The target is a DUF1871 domain-containing protein from Acinetobacter pragensis, or possibly one domain of it. Its site is a largely helical surface where acidic and hydrophobic side chains lie side by side, and the binder is a 115-residue nanobody.

Target sequence: MILKIYDPFYEASMNSEERSELFIQQIQNVLLHDWDPLNIRKNSSMQDEYDAYIVDVLDILEDENATAAEIAHCLQEIEHEFLGLKKPTDRAEKAAAKIWQHFENFIA

Starting nanobody: QVQLVESGGGLVQAGGSLRLSCAASGFTFLPKGAAWYRQAPGKEREWVAAILSKSGFTKYADSVKGRFTISRDNAKNTVYLQMNSLKPEDTAVYYCYVDGSRRYWGQGTQVTVSA

Folding the sequences together gives this model.
């Protein structure tokens, strides 16, 4: 109990649930701070607006043939088809690359 | 088992108003949000408006800004499109689009605006 608080190797001994929670938080942070197609990241009442898309990213990553390009495509479809954003940008590709790097670290 | 049913279309004179409804059944409404599209004869399907489920943030196509209002009633599992100051150019089949666990389309409701 108290010994877990003072264990200097606690992060090195993270169980699979703790590692998964960190990865989900990393995805959340990328969607809000790097992707952010609505430019809402500084609005304190909208900080969880993109959280529903975390599931879409995780569903893609469950496929053994997953790629960063598939994540980018998913984010681009949300931008274009749901949000009606027509201008081409590279924000979805940049966000997907960051998520992919976190994923590679997660599965290493 | 999941259905989207649009209603409220009809024939209206220019300058008039209509309120479209999109009722969802078979799932809890919209962890992500809903949108309206329209398709005029011989034209591509056009995005009209969207509403986000959590904040209620709304976004509109330039062609309808100030005239159309998207809204929702979560208790009724329904999304609305209030269309005011209608023009003949608004004539189209209007489709509800829901971004949930999957993407769902309604069957459409006809709106006809006479001069």
């Amino acid at each position: 109990m108290i010994l877990k608080i003072y264990d200097p190797f606690y992060e090195a001994s993270m169980n699979s649930e703790e590692r998964s929670e960190l990865f989900i938080q990393q995805i959340q942070n990328v969607l809000l701070h790097d992707w952010d197609p609505l430019n809402i990241r500084k609005n304190s009442s909208m900080q969880d607006e993109y959280d529903a898309y975390i599931v879409d990213v995780l569903d893609i990553l469950e496929d053994e043939n997953a790629t960063a390009a598939e994540i980018a495509h998913c984010l681009q479809e949300i931008e274009h088809e749901f949000l009606g954003l027509k201008k081409p940008t590279d924000r979805a590709e940049k966000a997907a690359a960051k998520i992919w790097q976190h994923f590679e670290n997660f599965i290493a | 088992q999941v259905q989207l049913v649009e209603s409220g279309g009809g024939l209206v004179q220019a300058g008039g108003s209509l309120r479209l409804s999109c009722a969802a059944s078979g799932f809890t409404f919209l962890p992500k949000g809903a949108a309206w599209y329209r398709q005029a004869p011989g034209k591509e399907r056009e995005w009209v408006a969207a509403i986000l489920s959590k904040s209620g943030f709304t976004k509109y196509a330039d062609s309808v800004k100030g005239r159309f209002t998207i809204s929702r009633d979560n208790a009724k599992n329904t999304v609305y499109l209030q269309m005011n100051s209608l023009k003949p150019e608004d004539t189209a089949v209007y489709y509800c689009y829901v971004d949930g666990s999957r993407r769902y389309w309604g069957q459409g409701t006809q709106v006809t605006v006479s001069a």

Every structure and outcome described here is computed, and none is measured. Residues are numbered sequentially along each chain, without an antibody numbering scheme.

The site centres on the target's F82, which meets the binder's A35, A50, L52, Y97 and D99. Around it, the target's acidic D48, D56 and E77 form salt bridges with the binder's K54, K32 and R103. The binder's S55 hydrogen-bonds to the target's E49, while framework residues Y37 and W47 hydrogen-bond to the target's backbone at E81 and F82. Each round makes substitutions in the best design so far and is compared with it.

In round 1, K32R, I51V and F57Y together likely favor complex formation. In CDR1, R32 keeps the salt bridge to the target's D56 but gives up the lysine's packing on A52 and Y53, and the binder's D99 now packs on that tyrosine. In CDR2, position 51 still only grazes the target's F82, and Y57 rests on L38 and M46 as the phenylalanine does. No single substitution can take the credit, and all three are carried forward.

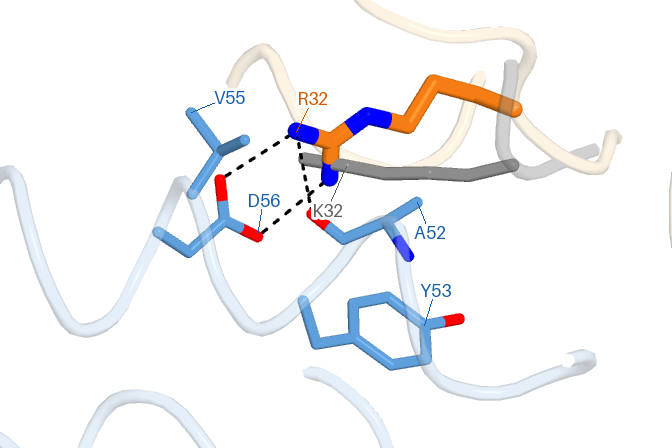
K32R beside the target's A52, Y53, V55 and D56, with the old side chain gray, the new one orange and target residues blue. Dashes in these pictures mark polar contacts in a single prediction; some don't hold up in repeat predictions, and the text doesn't count them.

In round 2, the A35W, Y97H and R103N form is predicted to perform far worse than the best design so far. It cannot be placed reliably on the target. The original residues pack on the target's F82 (A35), cover E81 and F82 (Y97) and pair with E77 (R103). Tryptophan may be too large for the alanine's space, and asparagine cannot form a salt bridge, but these effects are not separated.

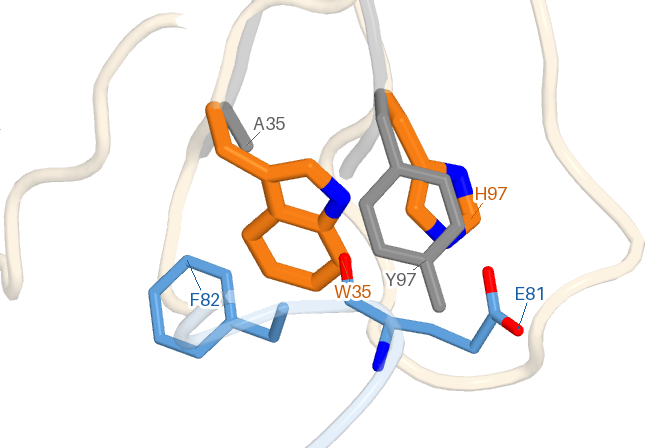
A35W and Y97H laid onto the earlier design's pose, near the target's E81 and F82.

In round 3, predicted binding with V51I, S53A and Y97K worsens. In CDR2, position 51 remains marginal and A53 gains a backbone hydrogen bond to the target's E49. In CDR3, K97 makes no lasting contact where tyrosine packs on the target's E81 and F82. That loss is a plausible cause, and the lysine finds no steady salt bridge despite the nearby glutamate.

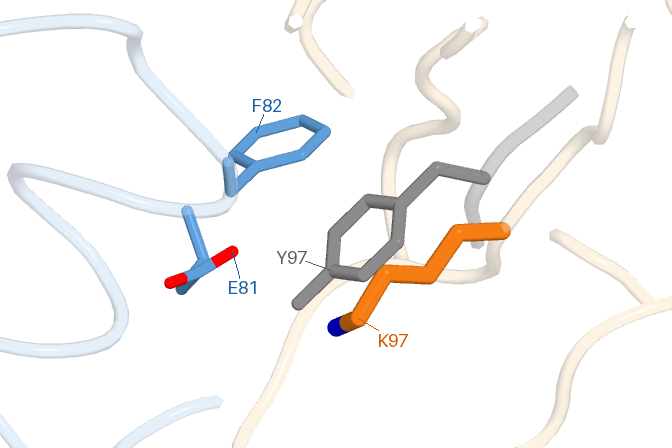
Y97K with the target's E81 and F82.

Round 4 swaps in Y97H alone, and the nanobody ends up a weaker binder in the prediction. Histidine only brushes the target's E81 and loses the packing on F82. A smaller, more polar ring seems a poor substitute beside this hydrophobic side chain.

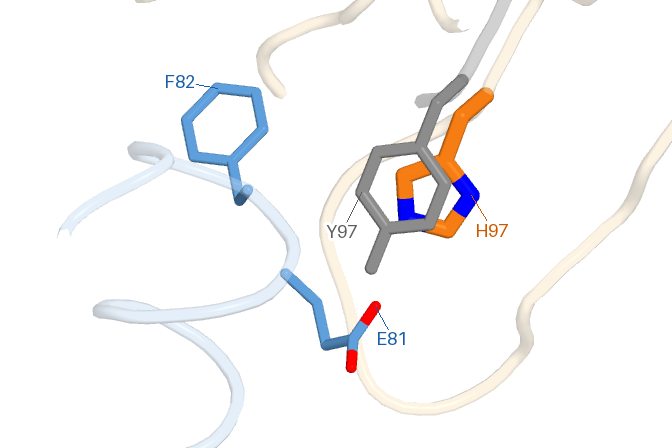
Y97H with the target's E81 and F82.

The round 5 variant, Y97L, is expected to bind about as tightly as the best design so far. Like histidine, leucine makes only slight contact with the target's E81, so the contacts do not explain why it fares better. Hydrophobic character may matter more here than an aromatic ring. Y97 stays in place.

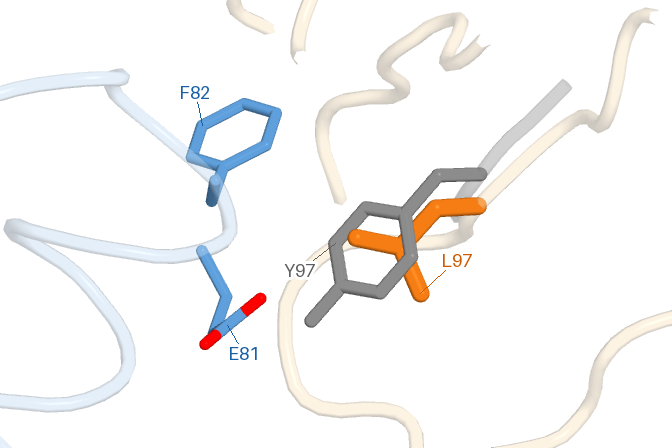
Y97L with the target's E81 and F82.

In round 6, R32S, G33E and G100A likely disfavor complex formation, and by a large margin. No dependable binding pose emerges. Serine cannot replace the salt bridge from R32 to the target's D56, and the two glycines, which lie at the edge of the target's F82 and D56 respectively, both acquire side chains. E33 also brings negative charge toward an acidic surface. Any of these could contribute.

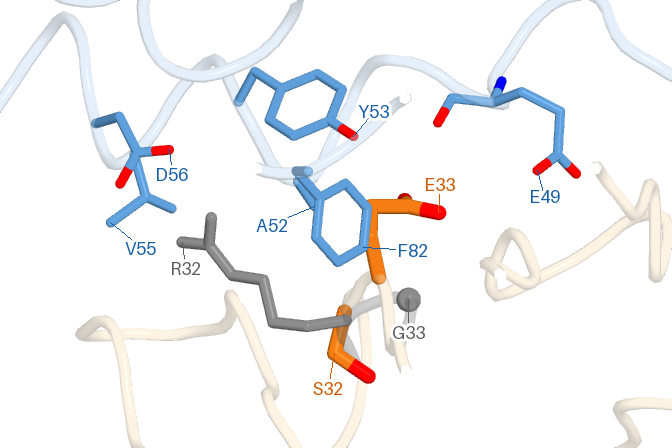
G33E and R32S with the target's E49, A52, Y53, V55, D56 and F82.

In round 7, the G33L form performs far worse against the target in the model. Its position on the target becomes uncertain. G33, in CDR1, hardly touches the target's F82, yet a hydrophobic side chain here brings no benefit. There may be no room for one, or the loop may need a backbone shape that glycine adopts most easily.

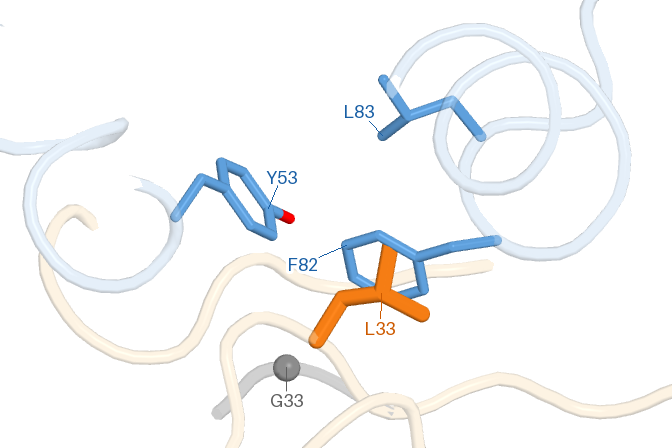
G33L laid onto the earlier design's pose, near the target's Y53, F82 and L83.

In round 8, computed binding with L52T, Y57G and D99K worsens sharply. The complex has no well-defined arrangement. Before the change, L52 packs on the target's L38, E49 and F82, Y57 covers L38 and M46, and D99 hydrogen-bonds to Y53 while packing on it and on F82. The variant strips hydrophobic surface from CDR2 and reverses a charge in CDR3, so the blame cannot be assigned.

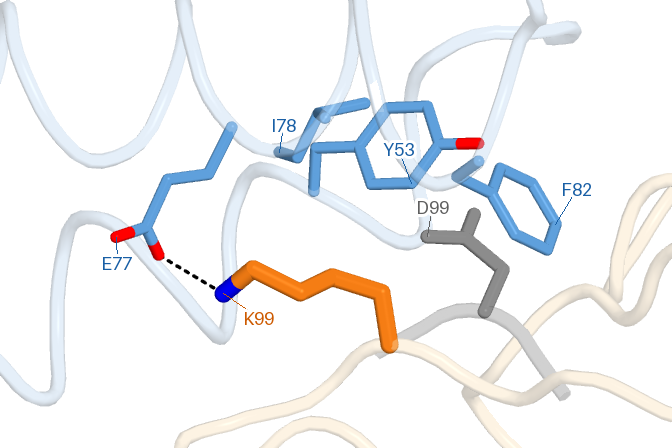
D99K with the target's Y53, E77, I78 and F82.

Round 9 swaps in F29R, and the result is a stronger predicted binder. Neither side chain at this CDR1 position holds a contact with the target. Elsewhere, R32 gains packing on the target's Y53, while A35 loses its packing on F82, Y37 a hydrogen bond to E81, and S55 its backbone hydrogen bond to E49. These shifts do not explain the gain, although added positive charge may suit the acidic target at a distance. F29R is carried forward.

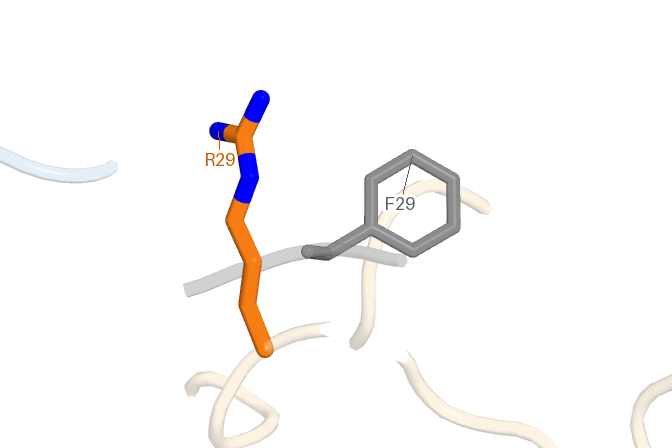
F29R, with the old binder laid onto the new pose and no target residue close enough to draw.

The round 10 variant, A35V, is predicted to bind far less tightly than the best design so far. Valine packs on the target's F82, which alanine now only skims, and the hydrogen bonds from Y37 and S55 return. However, the binder's A50 and D99 both lose their packing on F82, and D99 loses its hydrogen bond to the target's Y53. The branched side chain appears to push F82 away from its other partners, so one closer contact comes at the expense of the surrounding fit.

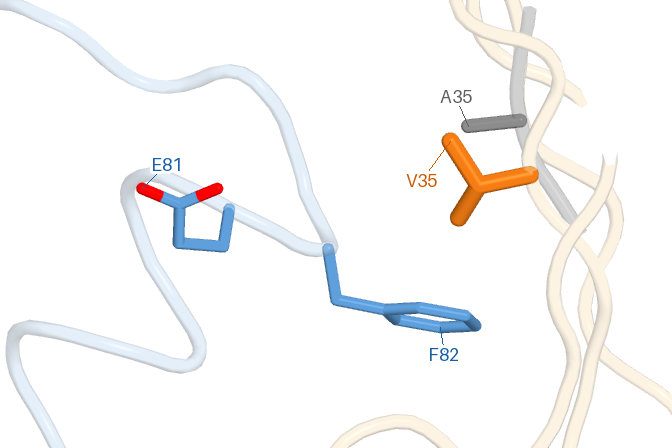
A35V with the target's E81 and F82.

In round 11, G33S, V51A and Y97W likely disfavor complex formation strongly. The model settles on no trustworthy pose. G33 and V51 originally sit at the fringe of the target's F82, and Y97 packs on E81 and F82. Tryptophan could crowd that patch, and the result with G33L makes the loss of glycine another suspect.

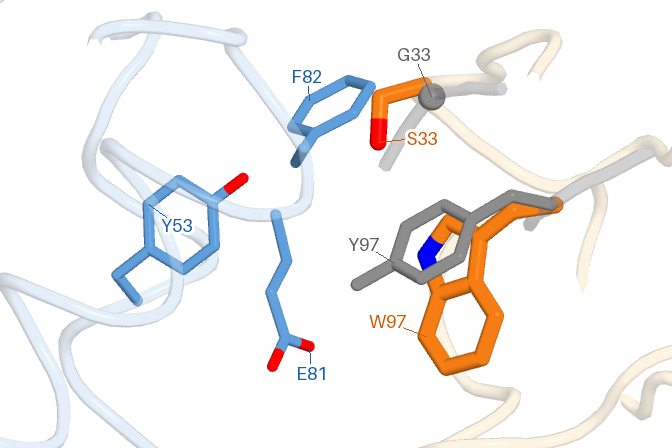
Y97W and G33S laid onto the earlier design's pose, near the target's Y53, E81 and F82.

In round 12, the R32Y, V51I and K54R form is modelled as performing worse than the best design so far. Y32 packs on the target's A52, Y53 and D56 and hydrogen-bonds to D56, but lacks the arginine's salt bridge and its hydrogen bond to the A52 backbone. R54 keeps the salt bridge to the target's D48 and adds packing on E49, while position 51 stays peripheral. The binder's A35, Y37 and S55 regain contacts, but D99 loses its hydrogen bond to the target's Y53. The missing charge at 32 and that lost bond are plausible causes.

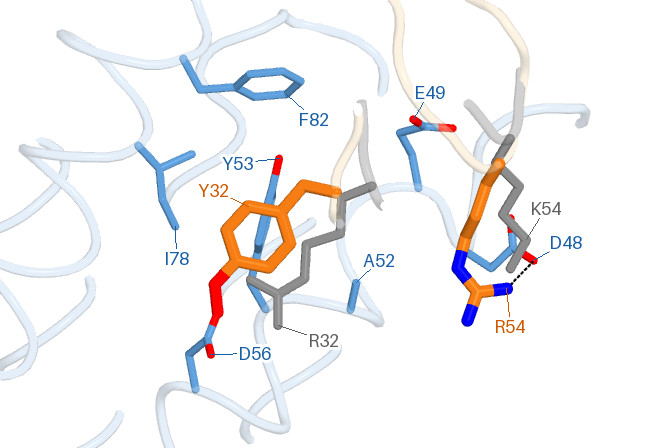
R32Y and K54R with the target's D48, E49, A52, Y53, D56, I78 and F82.

In round 13, predicted binding with G33S alone worsens greatly. Replacing the glycine next to the target's F82 again leaves no credible pose. This substitution could account for round 11 by itself, so that round says little about V51A or Y97W. With small, polar serine faring as badly as leucine, the position seems to need glycine itself.

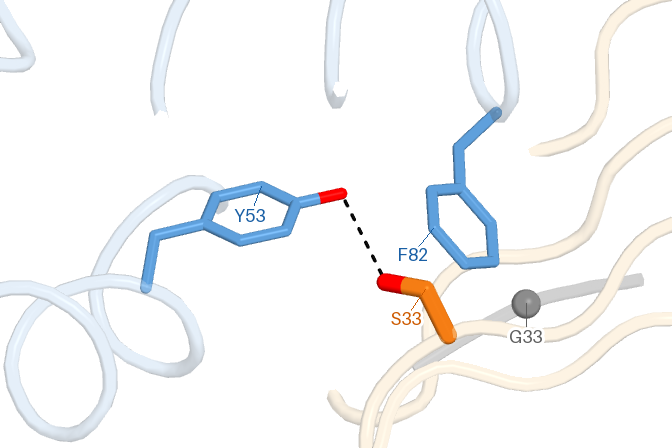
G33S with the target's Y53 and F82.

Round 14 swaps in R32A, L52F and Y97L, and the nanobody ends up a weaker binder by prediction. A32 retains only packing on the target's Y53, giving up the links to A52 and D56. F52 keeps the leucine's contacts and also reaches the target's L83, while L97 lightly touches E81 and F82. The binder's A35 packs on F82 again and R103 regains its salt bridge to E77. These gains may be too small to offset the loss of R32, though the larger ring at 52 could also carry a cost.

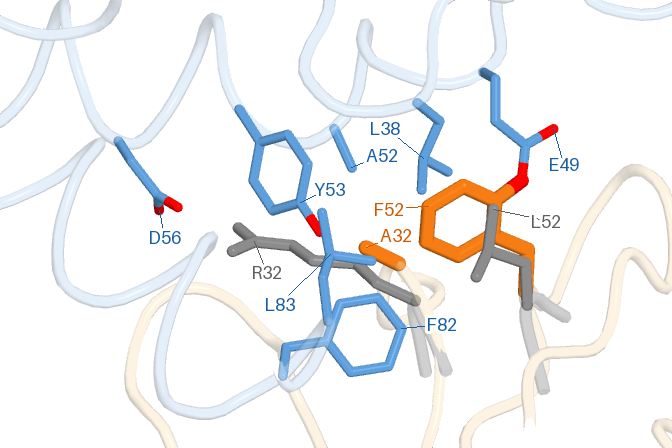
L52F and R32A with the target's L38, E49, A52, Y53, D56, F82 and L83.

The round 15 variant, Y97L alone, is expected to bind more tightly than the best design so far. Leucine packs on the target's E81 without the tyrosine's contact to F82. Around it, A35 packs on F82, R103 pairs with E77 and framework residue W105 packs on E81, suggesting that the smaller side chain lets its neighbours settle closer. The same substitution is neutral in round 5, before F29R, so its value seems to depend on the background. It is carried forward, and its result points to R32A or L52F as the liability in round 14.

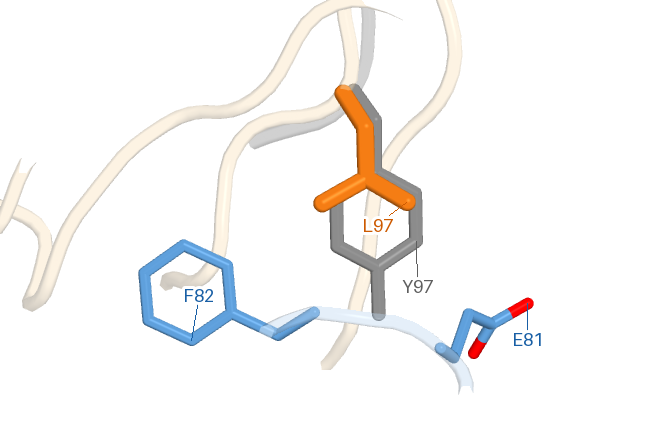
Y97L with the target's E81 and F82.

In round 16, D99I likely disfavors complex formation to a large degree. The binder no longer docks convincingly. D99, in CDR3, hydrogen-bonds to the target's Y53 and packs on F82. Isoleucine cannot make that bond, and its branched shape may fit poorly between the two rings. An acidic residue can thus be useful even against an acidic target when it has a specific partner.

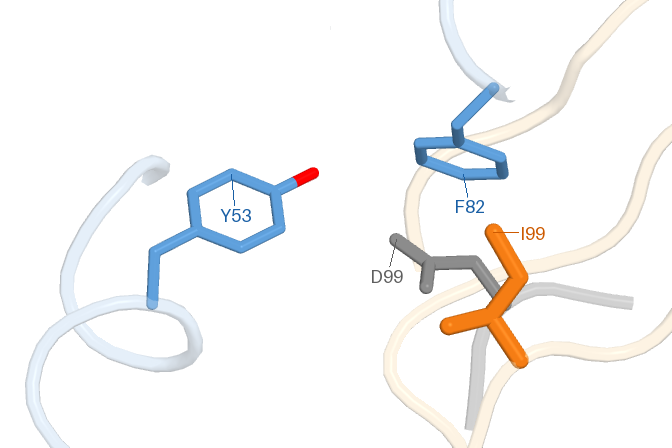
D99I with the target's Y53 and F82.

In round 17, the L52N, K54R and D99N form is computed to perform far worse against the target. Its placement is unresolved. N52 puts a polar group where leucine packs on the target's L38, E49 and F82, R54 preserves the charge facing D48, and N99 removes the charge from the partner of the target's Y53. Either asparagine could be responsible, but neither is tested alone.

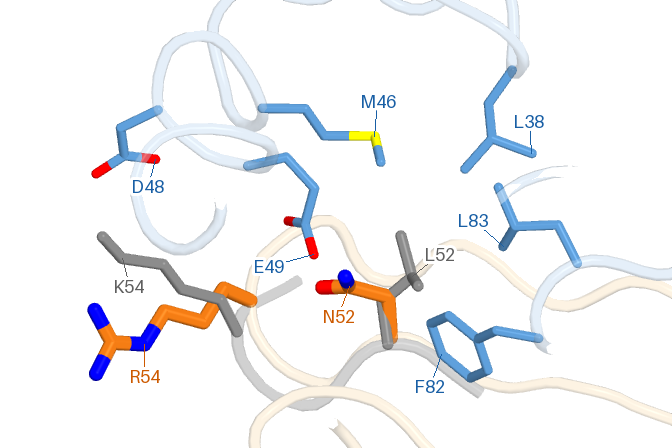
L52N and K54R laid onto the earlier design's pose, near the target's L38, M46, D48, E49, F82 and L83.

In round 18, predicted binding with A50V, V51I and S53T improves. All three lie in CDR2. V50 packs on the target's F82, which alanine only grazes in the preceding design, while I51 stays marginal and position 53 has no stable contact before or after. Better filling beside F82 is the most direct explanation, although no variant isolates it. The three are carried forward, restoring the starting isoleucine at 51.

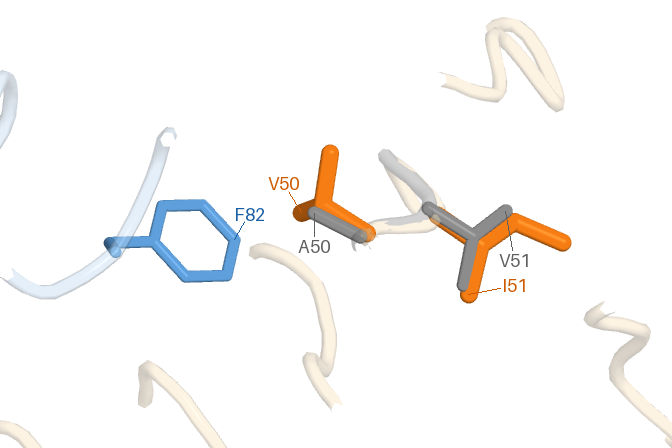
A50V and V51I with the target's F82.

Round 19 swaps in K54R, and the nanobody is predicted to bind much like the best design so far. Arginine keeps the salt bridge to the target's D48 but loses the lysine's packing on it. Either positive side chain seems to serve, which also makes K54R an unlikely cause of the declines in rounds 12 and 17. K54 is retained.

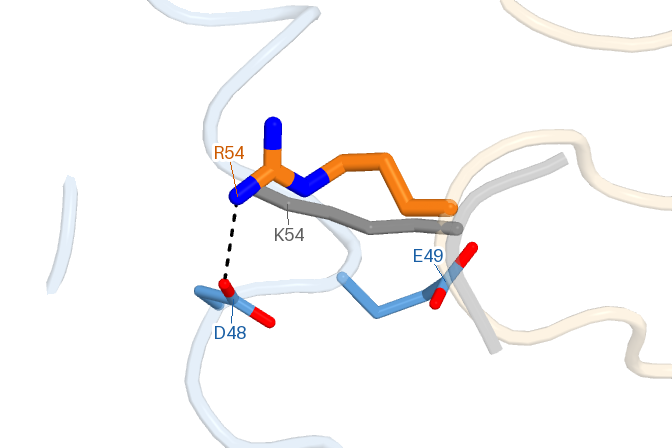
K54R with the target's D48 and E49.

The best design overall comes from round 18 and differs from the start by F29R, K32R, A50V, S53T, F57Y and Y97L. Its predicted binding is far better than that of the starting nanobody, and its interface is modelled with confidence.

Final sequence: QVQLVESGGGLVQAGGSLRLSCAASGFTRLPRGAAWYRQAPGKEREWVAVILTKSGYTKYADSVKGRFTISRDNAKNTVYLQMNSLKPEDTAVYYCLVDGSRRYWGQGTQVTVSA

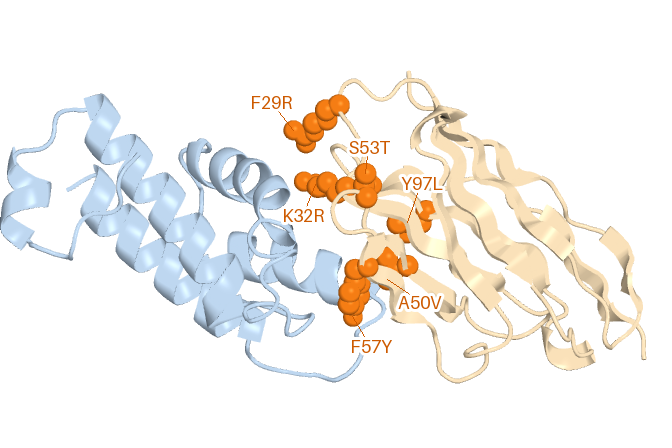
The whole final complex, with the target pale blue, the binder pale orange and side chains that differ from the start as orange spheres.

Against this target, the predictions favor a close fit around its F82, formed by the binder's A35, V50, L52, L97 and D99. Size matters by position: valine is part of an improvement at 50 but appears to crowd the site at 35. Position 97 does best with leucine and accepts tyrosine, while histidine does worse. Position 33 favors glycine, and 99 favors aspartate, which hydrogen-bonds to the target's Y53.

Around this core, the predictions favor positive side chains facing the target's acids: R32 at D56, lysine or arginine at 54 for D48, and R103 at E77 and E81. Arginine at 29 also helps, without a direct contact. The binder's Y57 covers the target's L38 and M46, and its S55 hydrogen-bonds to E49. Framework residues Y37, W47 and W105, which no round varies, hold the target's stretch from E81 to G84.

The changes to avoid, according to the predictions, are a side chain at 33, extra bulk at 35 and a hydrophobic replacement such as isoleucine at 99. Removing the charge at 32 or placing a polar residue at 52 or a lysine at 97 also looks unfavorable, although that evidence comes only from combined substitutions.